The binder, a nanobody, covers a surface of bacterial lumazine-binding protein where strands, a short helix and neighbouring loops meet. Aromatic and aliphatic side chains lie there alongside exposed backbone and a few charged groups. All structures and outcomes described here are computed rather than measured, and real binding may differ.

Target sequence: MGAAAQAEDRPRSQQAAKPVYVQEYRAIVEVLNKYNEGCKQAKSSIMKPAFSEQATIFGVDANGKLAGGPIQGLFSAIDKPPFRPSPEARSAIVRIDIAGTAASARIDSNDVSGFSFTDFFNLLKVEGKWTVVSKIYHTHAAP

Starting nanobody sequence: DVQLQASGGGSVQAGGSLRLSCVASQNISFFFVMGWYRQVPGSQRERVALIWFGRTIYAGSVEGRFTISRDNAKNSIYLQMNNLKPEDSAVYYCRAGYEDDYWGQGTQVTVSS

Predicted starting complex, target first:
């Protein structure tokens, strides 16, 4: 097979093209859209595949107090009021940064059950699949 | 597993104030959801005030008159109720939740004209 083991080396000063990050970017968008759709439908079953079962979620309240822990608290909450199906919800994936098997992302969301959020995600490529391992959030004041 | 004990209800004249307390048997400082609901006989339980994912949410009928707060050192949630009206009369229940939801047994508030 391949000629890859042959005599020609590329100069060390050339950085590899990043075609893999185009595909990795698209894969991460698909994962993050499961979160977005889960929020829109208020269904944890839709968003669960985006997350490691070991993932965490944290935020602070208006008094600066920390809240959060295992991601399962989000899953329990998304299925219950005040969350509700919100076809009016709009989300934007504002940024994705990728380095090898690690990535970070930001999502801004409006009108998710009448609330606005900014979420920051850390992702890892685990066994060939991108998965969220950490989420931190800010809940914006009511419109 | 987590027990919530609500207290501070009572009878008061319209325009008066009451402060409800809810004490948890365990640390609830990390919970996403904490707050107060109320129920009039024959009606469904309605949300009054909720701390929810870092936001404070009030029912329109109580906004400006009621204030929810918490004291993590005491595992407690409070509802300060000012300028009470007869329509505020109800059983008030506290709620706290993470993976499971926990509810207090309720405390009666009665506001007379």
């Amino acid at each position: 097979m391949g000629a890859a083991a042959q005599a020609e080396d590329r100069p060390r000063s050339q950085q590899a093209a990043k075609p893999v990050y185009v595909q990795e970017y698209r894969a991460i968008v698909e994962v993050l859209n499961k979160y977005n759709e889960g929020c829109k439908q208020a269904k944890s079953s839709i968003m669960k595949p985006a997350f490691s079962e070991q993932a965490t979620i944290f935020g602070v309240d208006a008094n600066g107090k920390l809240a959060g822990g295992p991601i399962q608290g989000l899953f329990s909450a998304i299925d219950k009021p005040p969350f509700r199906p919100s076809p009016e919800a709009r989300s934007a994936i504002v940024r994705i940064d990728i380095a090898g098997t690690a990535a970070s992302a930001r999502i801004d969301s409006n009108d998710v059950s009448g609330f606005s959020f900014t979420d920051f995600f850390n992702l890892l490529k685990v066994e060939g699949k991108w998965t969220v391992v950490s989420k931190i959030y800010h809940t914006h004041a009511a419109p | 597993d987590v027990q919530l004990q609500a207290s501070g209800g009572g009878s008061v004249q319209a325009g008066g104030s009451l402060r409800l307390s809810c004490v948890a048997s365990q640390n609830i400082s990390f919970f996403f959801v904490m707050g107060w609901y109320r129920q009039v006989p024959g009606s469904q339980r309605e949300r009054v005030a909720l701390i929810w994912f870092g936001r404070t949410i009030y029912a329109g009928s109580v906004e400006g008159r009621f204030t929810i707060s918490r004291d993590n050192a005491k595992n407690s949630i409070y509802l300060q109720m000012n300028n009470l009206k007869p329509e505020d009369s109800a059983v008030y229940y506290c709620r706290a939740g993470y993976e499971d939801d926990y509810w207090g047994q309720g405390t009666q508030v009665t506001v007379s004209s």

Numbering is sequential along each chain and follows no antibody scheme. Each variant is made from the reference, the best design so far, and compared with it.

## Variant 1: Gly54His

Applied to the starting design, Gly54His is predicted to strongly disfavor binding. Gly54, in the binder's CDR2, forms a backbone-to-backbone hydrogen bond with target Ala62. With histidine there, the binder cannot be placed reliably on the target. This close approach may leave no room for a side chain, or the turn may need glycine's flexibility. Gly54 stays.

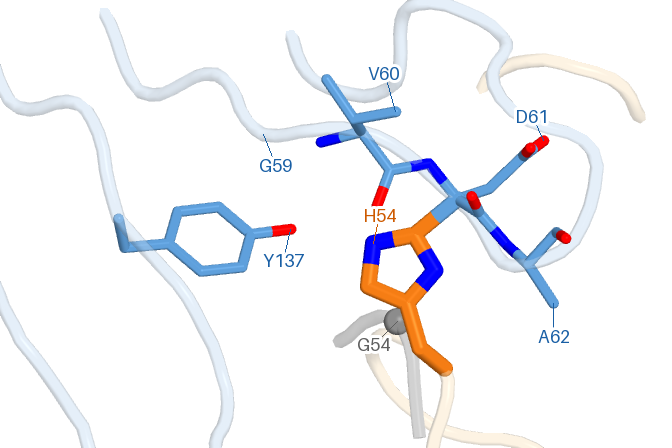
Gly54His beside target Val60, Asp61 and Ala62, with the old residue in gray, the new side chain in orange and target residues in blue. Here and below, any dashes link polar atoms that lie close in one sampled model; the description keeps to bonds found in a majority of the models.

## Variant 2: Ser29Gln + Trp52Ala + Glu99Asp

The Ser29Gln + Trp52Ala + Glu99Asp variant is expected to be better able to bind the target. In CDR1, Ser29 only grazes target Leu66, whereas Gln29 lies against Leu66 and Ala67 and forms a backbone hydrogen bond with target Gly68. In CDR2, Ala52 keeps tryptophan's contacts with target Pro82 and Phe115 but gives up Phe83 and Phe117. In CDR3, Asp99 loses glutamate's contact with target Gln72 and its backbone bond to Ser76.

Binder Phe53 now reaches target Phe117, and binder Arg55 bonds to the backbone of target Gly114. Removing the bulky indole may let CDR2 settle, although no single change can be credited. This variant becomes the reference.

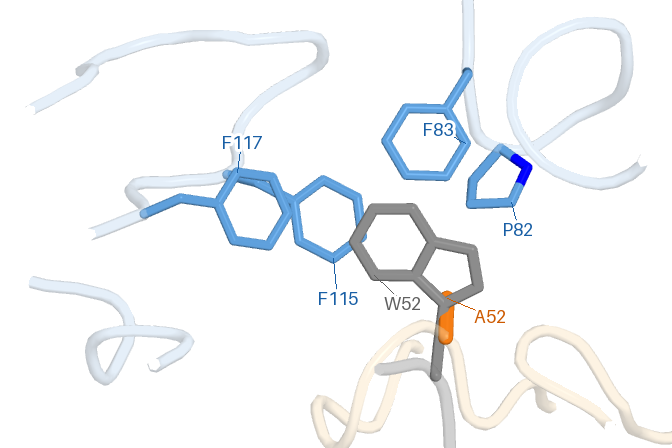
Trp52Ala with target Pro82, Phe83, Phe115 and Phe117.

## Variant 3: Phe30Thr + Phe32Tyr

The Phe30Thr + Phe32Tyr substitutions sharply reduce predicted affinity. In CDR1, Thr30 only skims target Gly68 and Gly69, on which Phe30 rests. Binder Phe32 sits among target Ile57, Gly68, Gly73 and Tyr137; tyrosine adds hydrogen bonds to the backbone of target Ile57 and Gly69 but loses Tyr137. Those bonds may not repay the cost of burying a hydroxyl, though the two changes are not separated. Neither is kept.

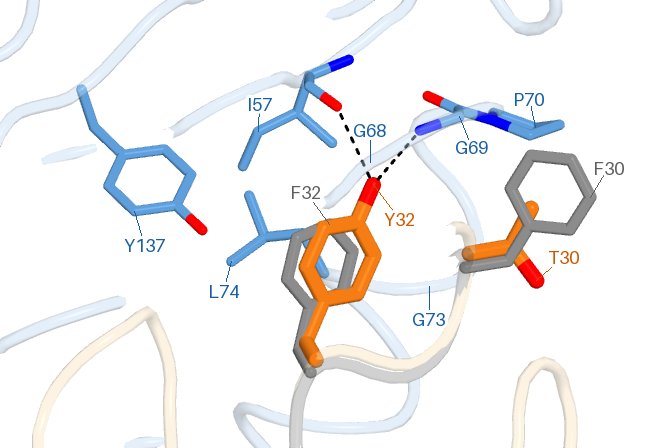
Phe30Thr + Phe32Tyr with target Ile57, Gly68, Gly69, Gly73 and Tyr137.

## Variant 4: Arg55Phe + Tyr98Asn + Asp101Gly

With Arg55Phe + Tyr98Asn + Asp101Gly, modelled affinity weakens greatly. Binder Phe55 meets target Phe115, Phe117 and Thr139 but cannot donate arginine's hydrogen bond to the Gly114 backbone. In CDR3, Asn98 trades target Pro70 and Gly73 for Ser76, and Gly101 loses contact with target Lys80. Binder Arg95 also loses its bond to the backbone of target Pro81. Any of these losses could contribute, and the reference stands.

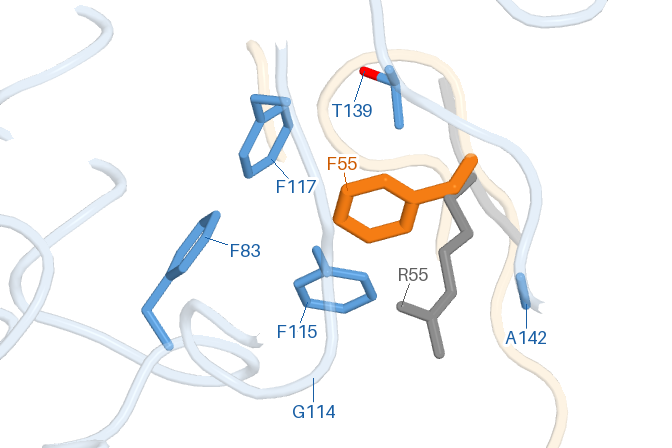
Arg55Phe with target Gly114, Phe115, Phe117 and Thr139.

## Variant 5: Gln29Ser + Phe30Ile + Phe32Leu

Gln29Ser + Phe30Ile + Phe32Leu is computed to be roughly neutral for binding. Binder Ser29 retains the backbone bond to target Gly68, which Ile30 of the binder only brushes. Binder Leu32 still reaches target Ile57, Gly73 and Tyr137, and exchanges Gly68 for Leu74. This suggests that a sizeable aliphatic group can stand in for the ring at position 32. The changes are not carried forward.

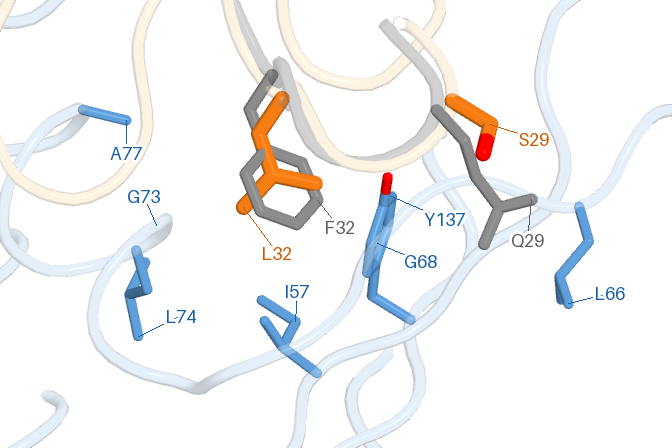
Gln29Ser + Phe32Leu with target Ile57, Leu66, Gly68, Leu74 and Tyr137.

## Variant 6: Gln29Glu

Applied to the reference, Gln29Glu is predicted to be about binding-neutral. Glutamate makes only glancing contact with target Lys65 and Leu66, and the backbone bond to target Gly68 disappears. Gains elsewhere may compensate: binder Arg55 meets target Thr139, and the backbone of binder Tyr98 bonds to target Ser76. Position 29 appears tolerant, and Gln29 remains.

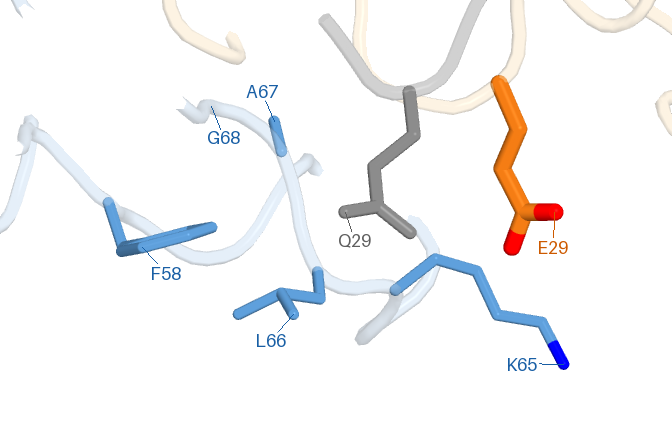
Gln29Glu with target Lys65, Leu66, Ala67 and Gly68.

## Variant 7: Phe53Gln

The Phe53Gln variant is expected to be far less able to bind the target. Binder Phe53 occupies a hydrophobic pocket lined by target Leu74, Ala77, Phe83, Phe117 and Tyr137, while its backbone bonds to target Thr139. Glutamine yields no dependable bound arrangement. A flexible polar amide probably cannot replace the ring in this pocket, and Phe53 is retained.

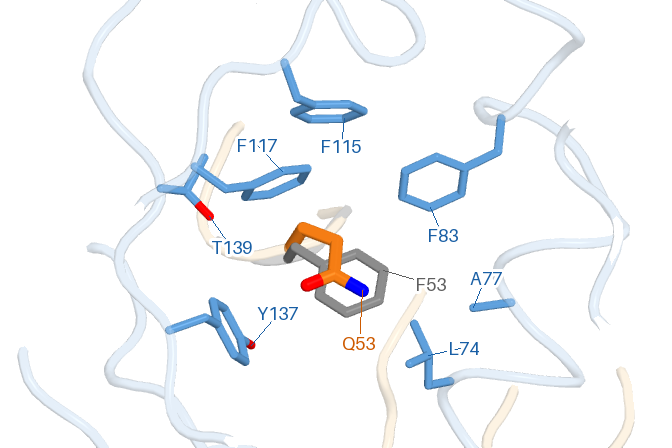
Phe53Gln with target Leu74, Ala77, Phe83, Phe117 and Tyr137.

## Variant 8: Phe30Ser + Val33Lys + Tyr98Phe

The Phe30Ser + Val33Lys + Tyr98Phe substitutions are about neutral for predicted affinity. Binder Ser30 replaces ring packing with a backbone bond to target Gly68. Binder Lys33 leaves target Pro82 for Ala77 and a hydrogen bond to the Pro81 backbone, while binder Phe98 keeps target Pro70 and Gly73 and adds Gln72 and a backbone bond to Ser76. However, binder Arg95 loses its own bond to Pro81, and binder Ile57 parts from target Pro82 and Phe115. Gains and losses may cancel, and the reference is unchanged.

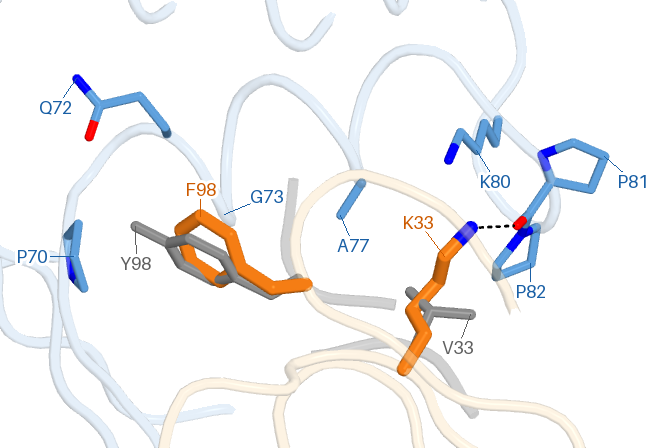
Val33Lys + Tyr98Phe with target Pro70, Gln72, Ala77, Pro81 and Pro82.

## Variant 9: Gln29Thr + Leu50Tyr + Phe53Tyr

With Gln29Thr + Leu50Tyr + Phe53Tyr, computed affinity falls steeply. The complex is too uncertain for new contacts to be read. In the reference, binder Gln29 lies along target Leu66 to Gly68, binder Leu50 rests on target Pro82, and binder Phe53 fills the hydrophobic pocket. A hydroxyl in that pocket or extra bulk against Pro82 is a plausible cause, but neither is isolated. All three changes are dropped.

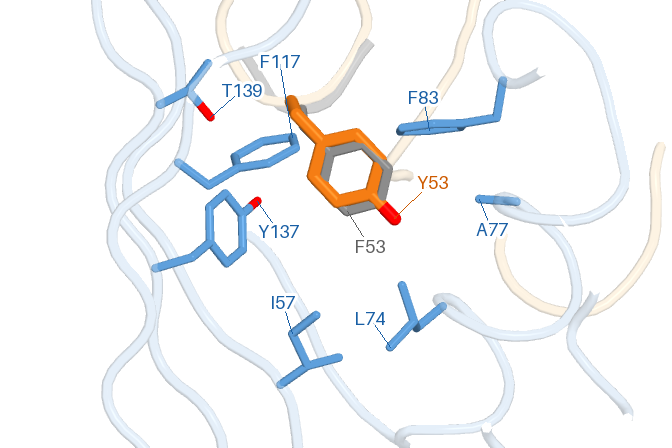
Phe53Tyr with target Leu74, Ala77, Phe83, Phe117 and Tyr137.

## Variant 10: Phe30Ser + Phe31Val

Phe30Ser + Phe31Val is predicted to be favorable for binding. Binder Ser30 touches target Gly68 and Gly69 more lightly than phenylalanine does, and binder position 31 has no persistent target contact before or after. Binder Arg55 gains target Thr139, while binder Tyr98 exchanges contact with target Pro70 and Gly73 for a backbone bond to Ser76. These contacts do not clearly explain the improvement. Both changes enter the reference.

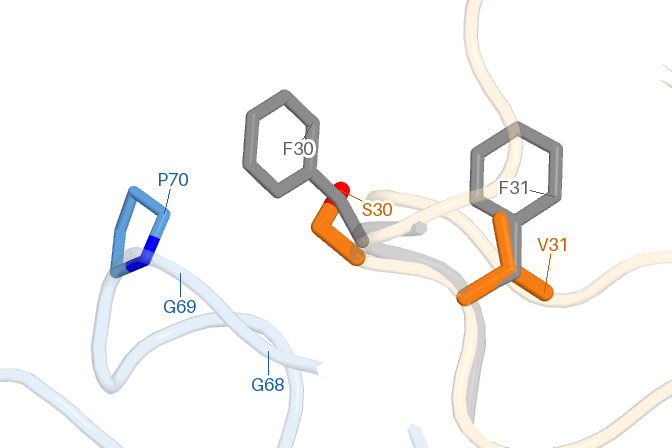
Phe30Ser + Phe31Val with target Gly68, Gly69 and Pro70.

## Variant 11: Gly97Val

Applied to the reference, Gly97Val is modelled as favoring binding. Gly97 in CDR3 makes no lasting contact, whereas valine fits against target Ser76 and Lys80. Binder Ser30 also settles onto target Gly68. The branched side chain probably fills vacant space at the end of the target helix and may stiffen CDR3. Val97 is carried forward.

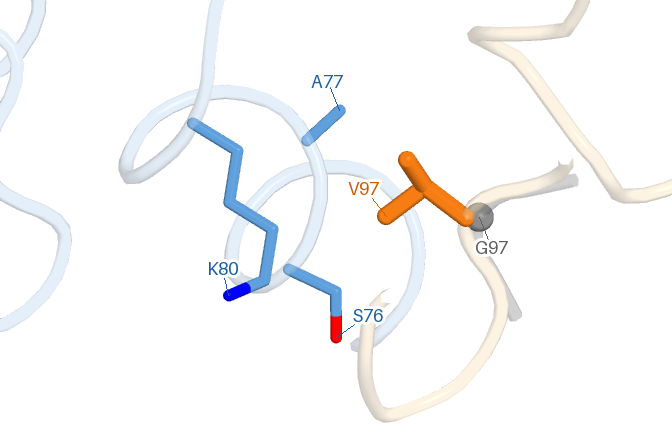
Gly97Val with target Ser76, Ala77 and Lys80.

## Variant 12: Phe32Thr

The Phe32Thr variant is expected to be much less able to bind the target. Threonine loses the ring's contacts with target Ile57 and Gly73 and scarcely reaches Gly68 and Tyr137. Binder Ser30, Val33 and Val97 also lose contacts, despite a new salt bridge between binder Arg70 and target Asp61. Given the tolerance of leucine in variant 5, threonine seems too small and polar for this site. Phe32 stays.

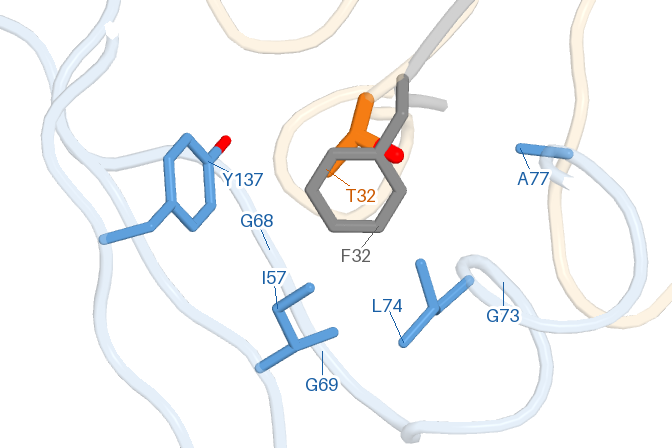
Phe32Thr with target Ile57, Gly68, Gly73 and Tyr137.

## Variant 13: Arg55Trp + Asp100Phe

The Arg55Trp + Asp100Phe substitutions greatly reduce predicted affinity. Binder Trp55 lies along target Thr139 to Ala142, giving up arginine's bond to Gly114 and its contact with Phe115. Binder Phe100 only grazes target Lys80, with which Asp100 forms a salt bridge. The added aromatic surface apparently cannot replace these polar interactions, though each change's share is unknown. Neither is adopted.

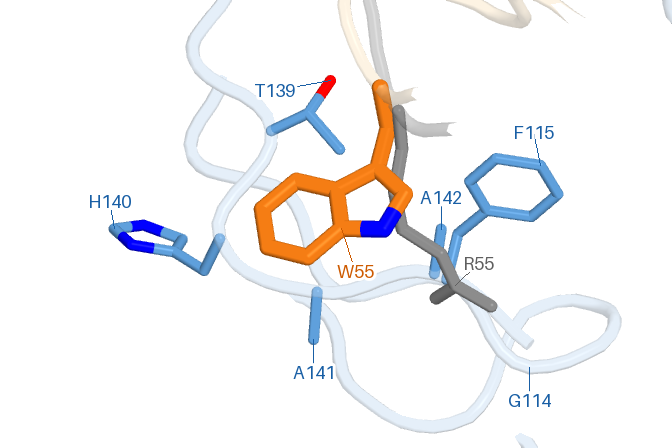
Arg55Trp with target Gly114, Phe115 and Thr139 to Ala142.

## Variant 14: Ser30His + Arg95Lys

With Ser30His + Arg95Lys, modelled affinity weakens. Binder His30 keeps target Gly68 and adds Pro70. In CDR3, Lys95 preserves the charge but loses arginine's hydrogen bond to the backbone of target Pro81, perhaps because it is shorter. That loss may contribute, but the bond also disappears in the neutral variant 8, and histidine could share responsibility. The reference stands.

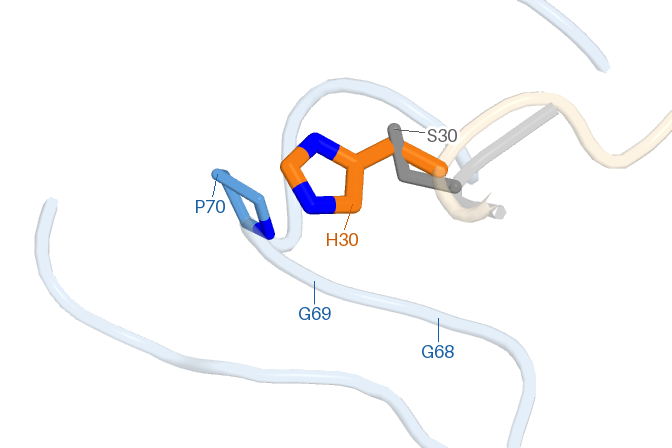
Ser30His with target Gly68, Gly69 and Pro70.

## Variant 15: Phe32Leu + Phe53Gln + Asp99Thr

Phe32Leu + Phe53Gln + Asp99Thr is computed to be highly unfavorable for binding. Binder Gln53 retains target Phe117, Tyr137 and the backbone bond to Thr139 but loses Leu74, Ala77 and Phe83. Binder Leu32 shifts toward target Leu74 and Ala77, leaving Ile57, Gly68 and Tyr137, while binder position 99 remains peripheral. In line with variant 7, a poorly filled pocket is the likeliest cause. None of the changes is kept.

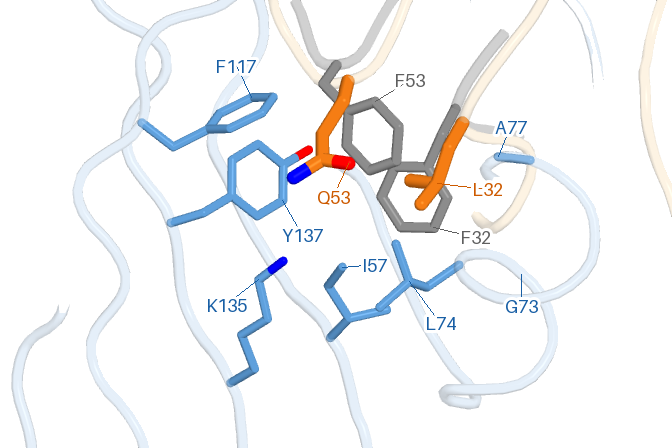
Phe32Leu + Phe53Gln with target Ile57, Leu74, Ala77, Phe117 and Tyr137.

## Variant 16: Arg55Phe + Asp99Gln

Applied to the reference, Arg55Phe + Asp99Gln is predicted to disfavor binding. Binder Phe55 keeps target Phe115 and Thr139 and adds Ala141 and Ala142, but the hydrogen bond to Gly114 is lost. Binder Gln99, like aspartate, makes only faint contact. Every aromatic replacement of Arg55 loses this bond and fares worse, which suggests that it matters, although other changes always accompany it. The variant is set aside.

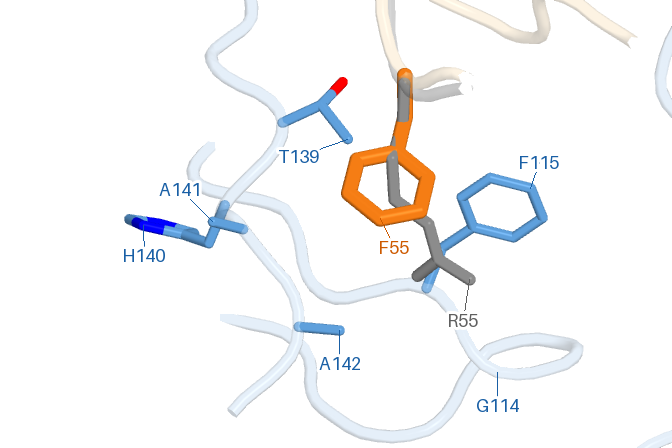
Arg55Phe with target Gly114, Phe115, Thr139, Ala141 and Ala142.

## The final design and the target's preferences

The best design is variant 11, which carries Ser29Gln + Phe30Ser + Phe31Val + Trp52Ala + Gly97Val + Glu99Asp. It is predicted to bind far better than the starting nanobody, and its interface is modelled with confidence.

Final sequence: DVQLQASGGGSVQAGGSLRLSCVASQNIQSVFVMGWYRQVPGSQRERVALIAFGRTIYAGSVEGRFTISRDNAKNSIYLQMNNLKPEDSAVYYCRAVYDDDYWGQGTQVTVSS

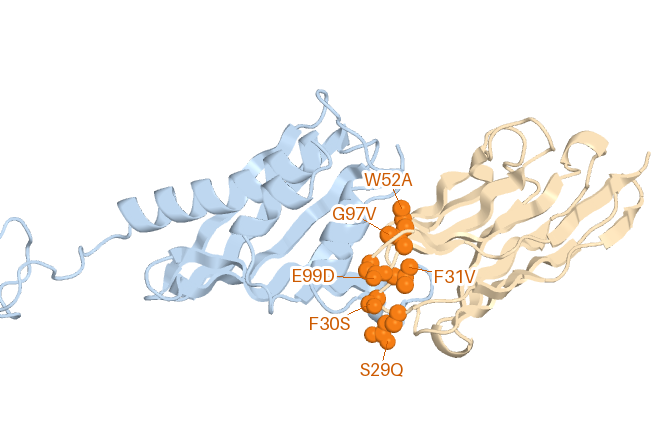
The whole final complex, with the target in pale blue, the binder in pale orange and side chains that differ from the start as orange spheres.

The predictions favor a hydrophobic core, with binder Phe53 in the pocket formed by target Leu74, Ala77, Phe83, Phe117 and Tyr137. Beside it, binder position 32 calls for a large nonpolar side chain against target Ile57 and Gly73: phenylalanine, or possibly leucine while Phe53 is present. Single changes also support glycine at binder position 54, next to target Ala62, and valine at 97, against target Ser76 and Lys80.

Around this core, combined changes point more tentatively to polar partners: binder Arg55 for the backbone of target Gly114, binder Arg95 for that of target Pro81, and binder Asp100 for target Lys80. Smaller side chains at binder positions 30, 31 and 52 accompany predicted gains, and position 29 tolerates several residues. The predictions argue against polar groups at binder positions 32 and 53, bulk at 54, and trading the charged side chains at 55 and 100 for aromatic rings.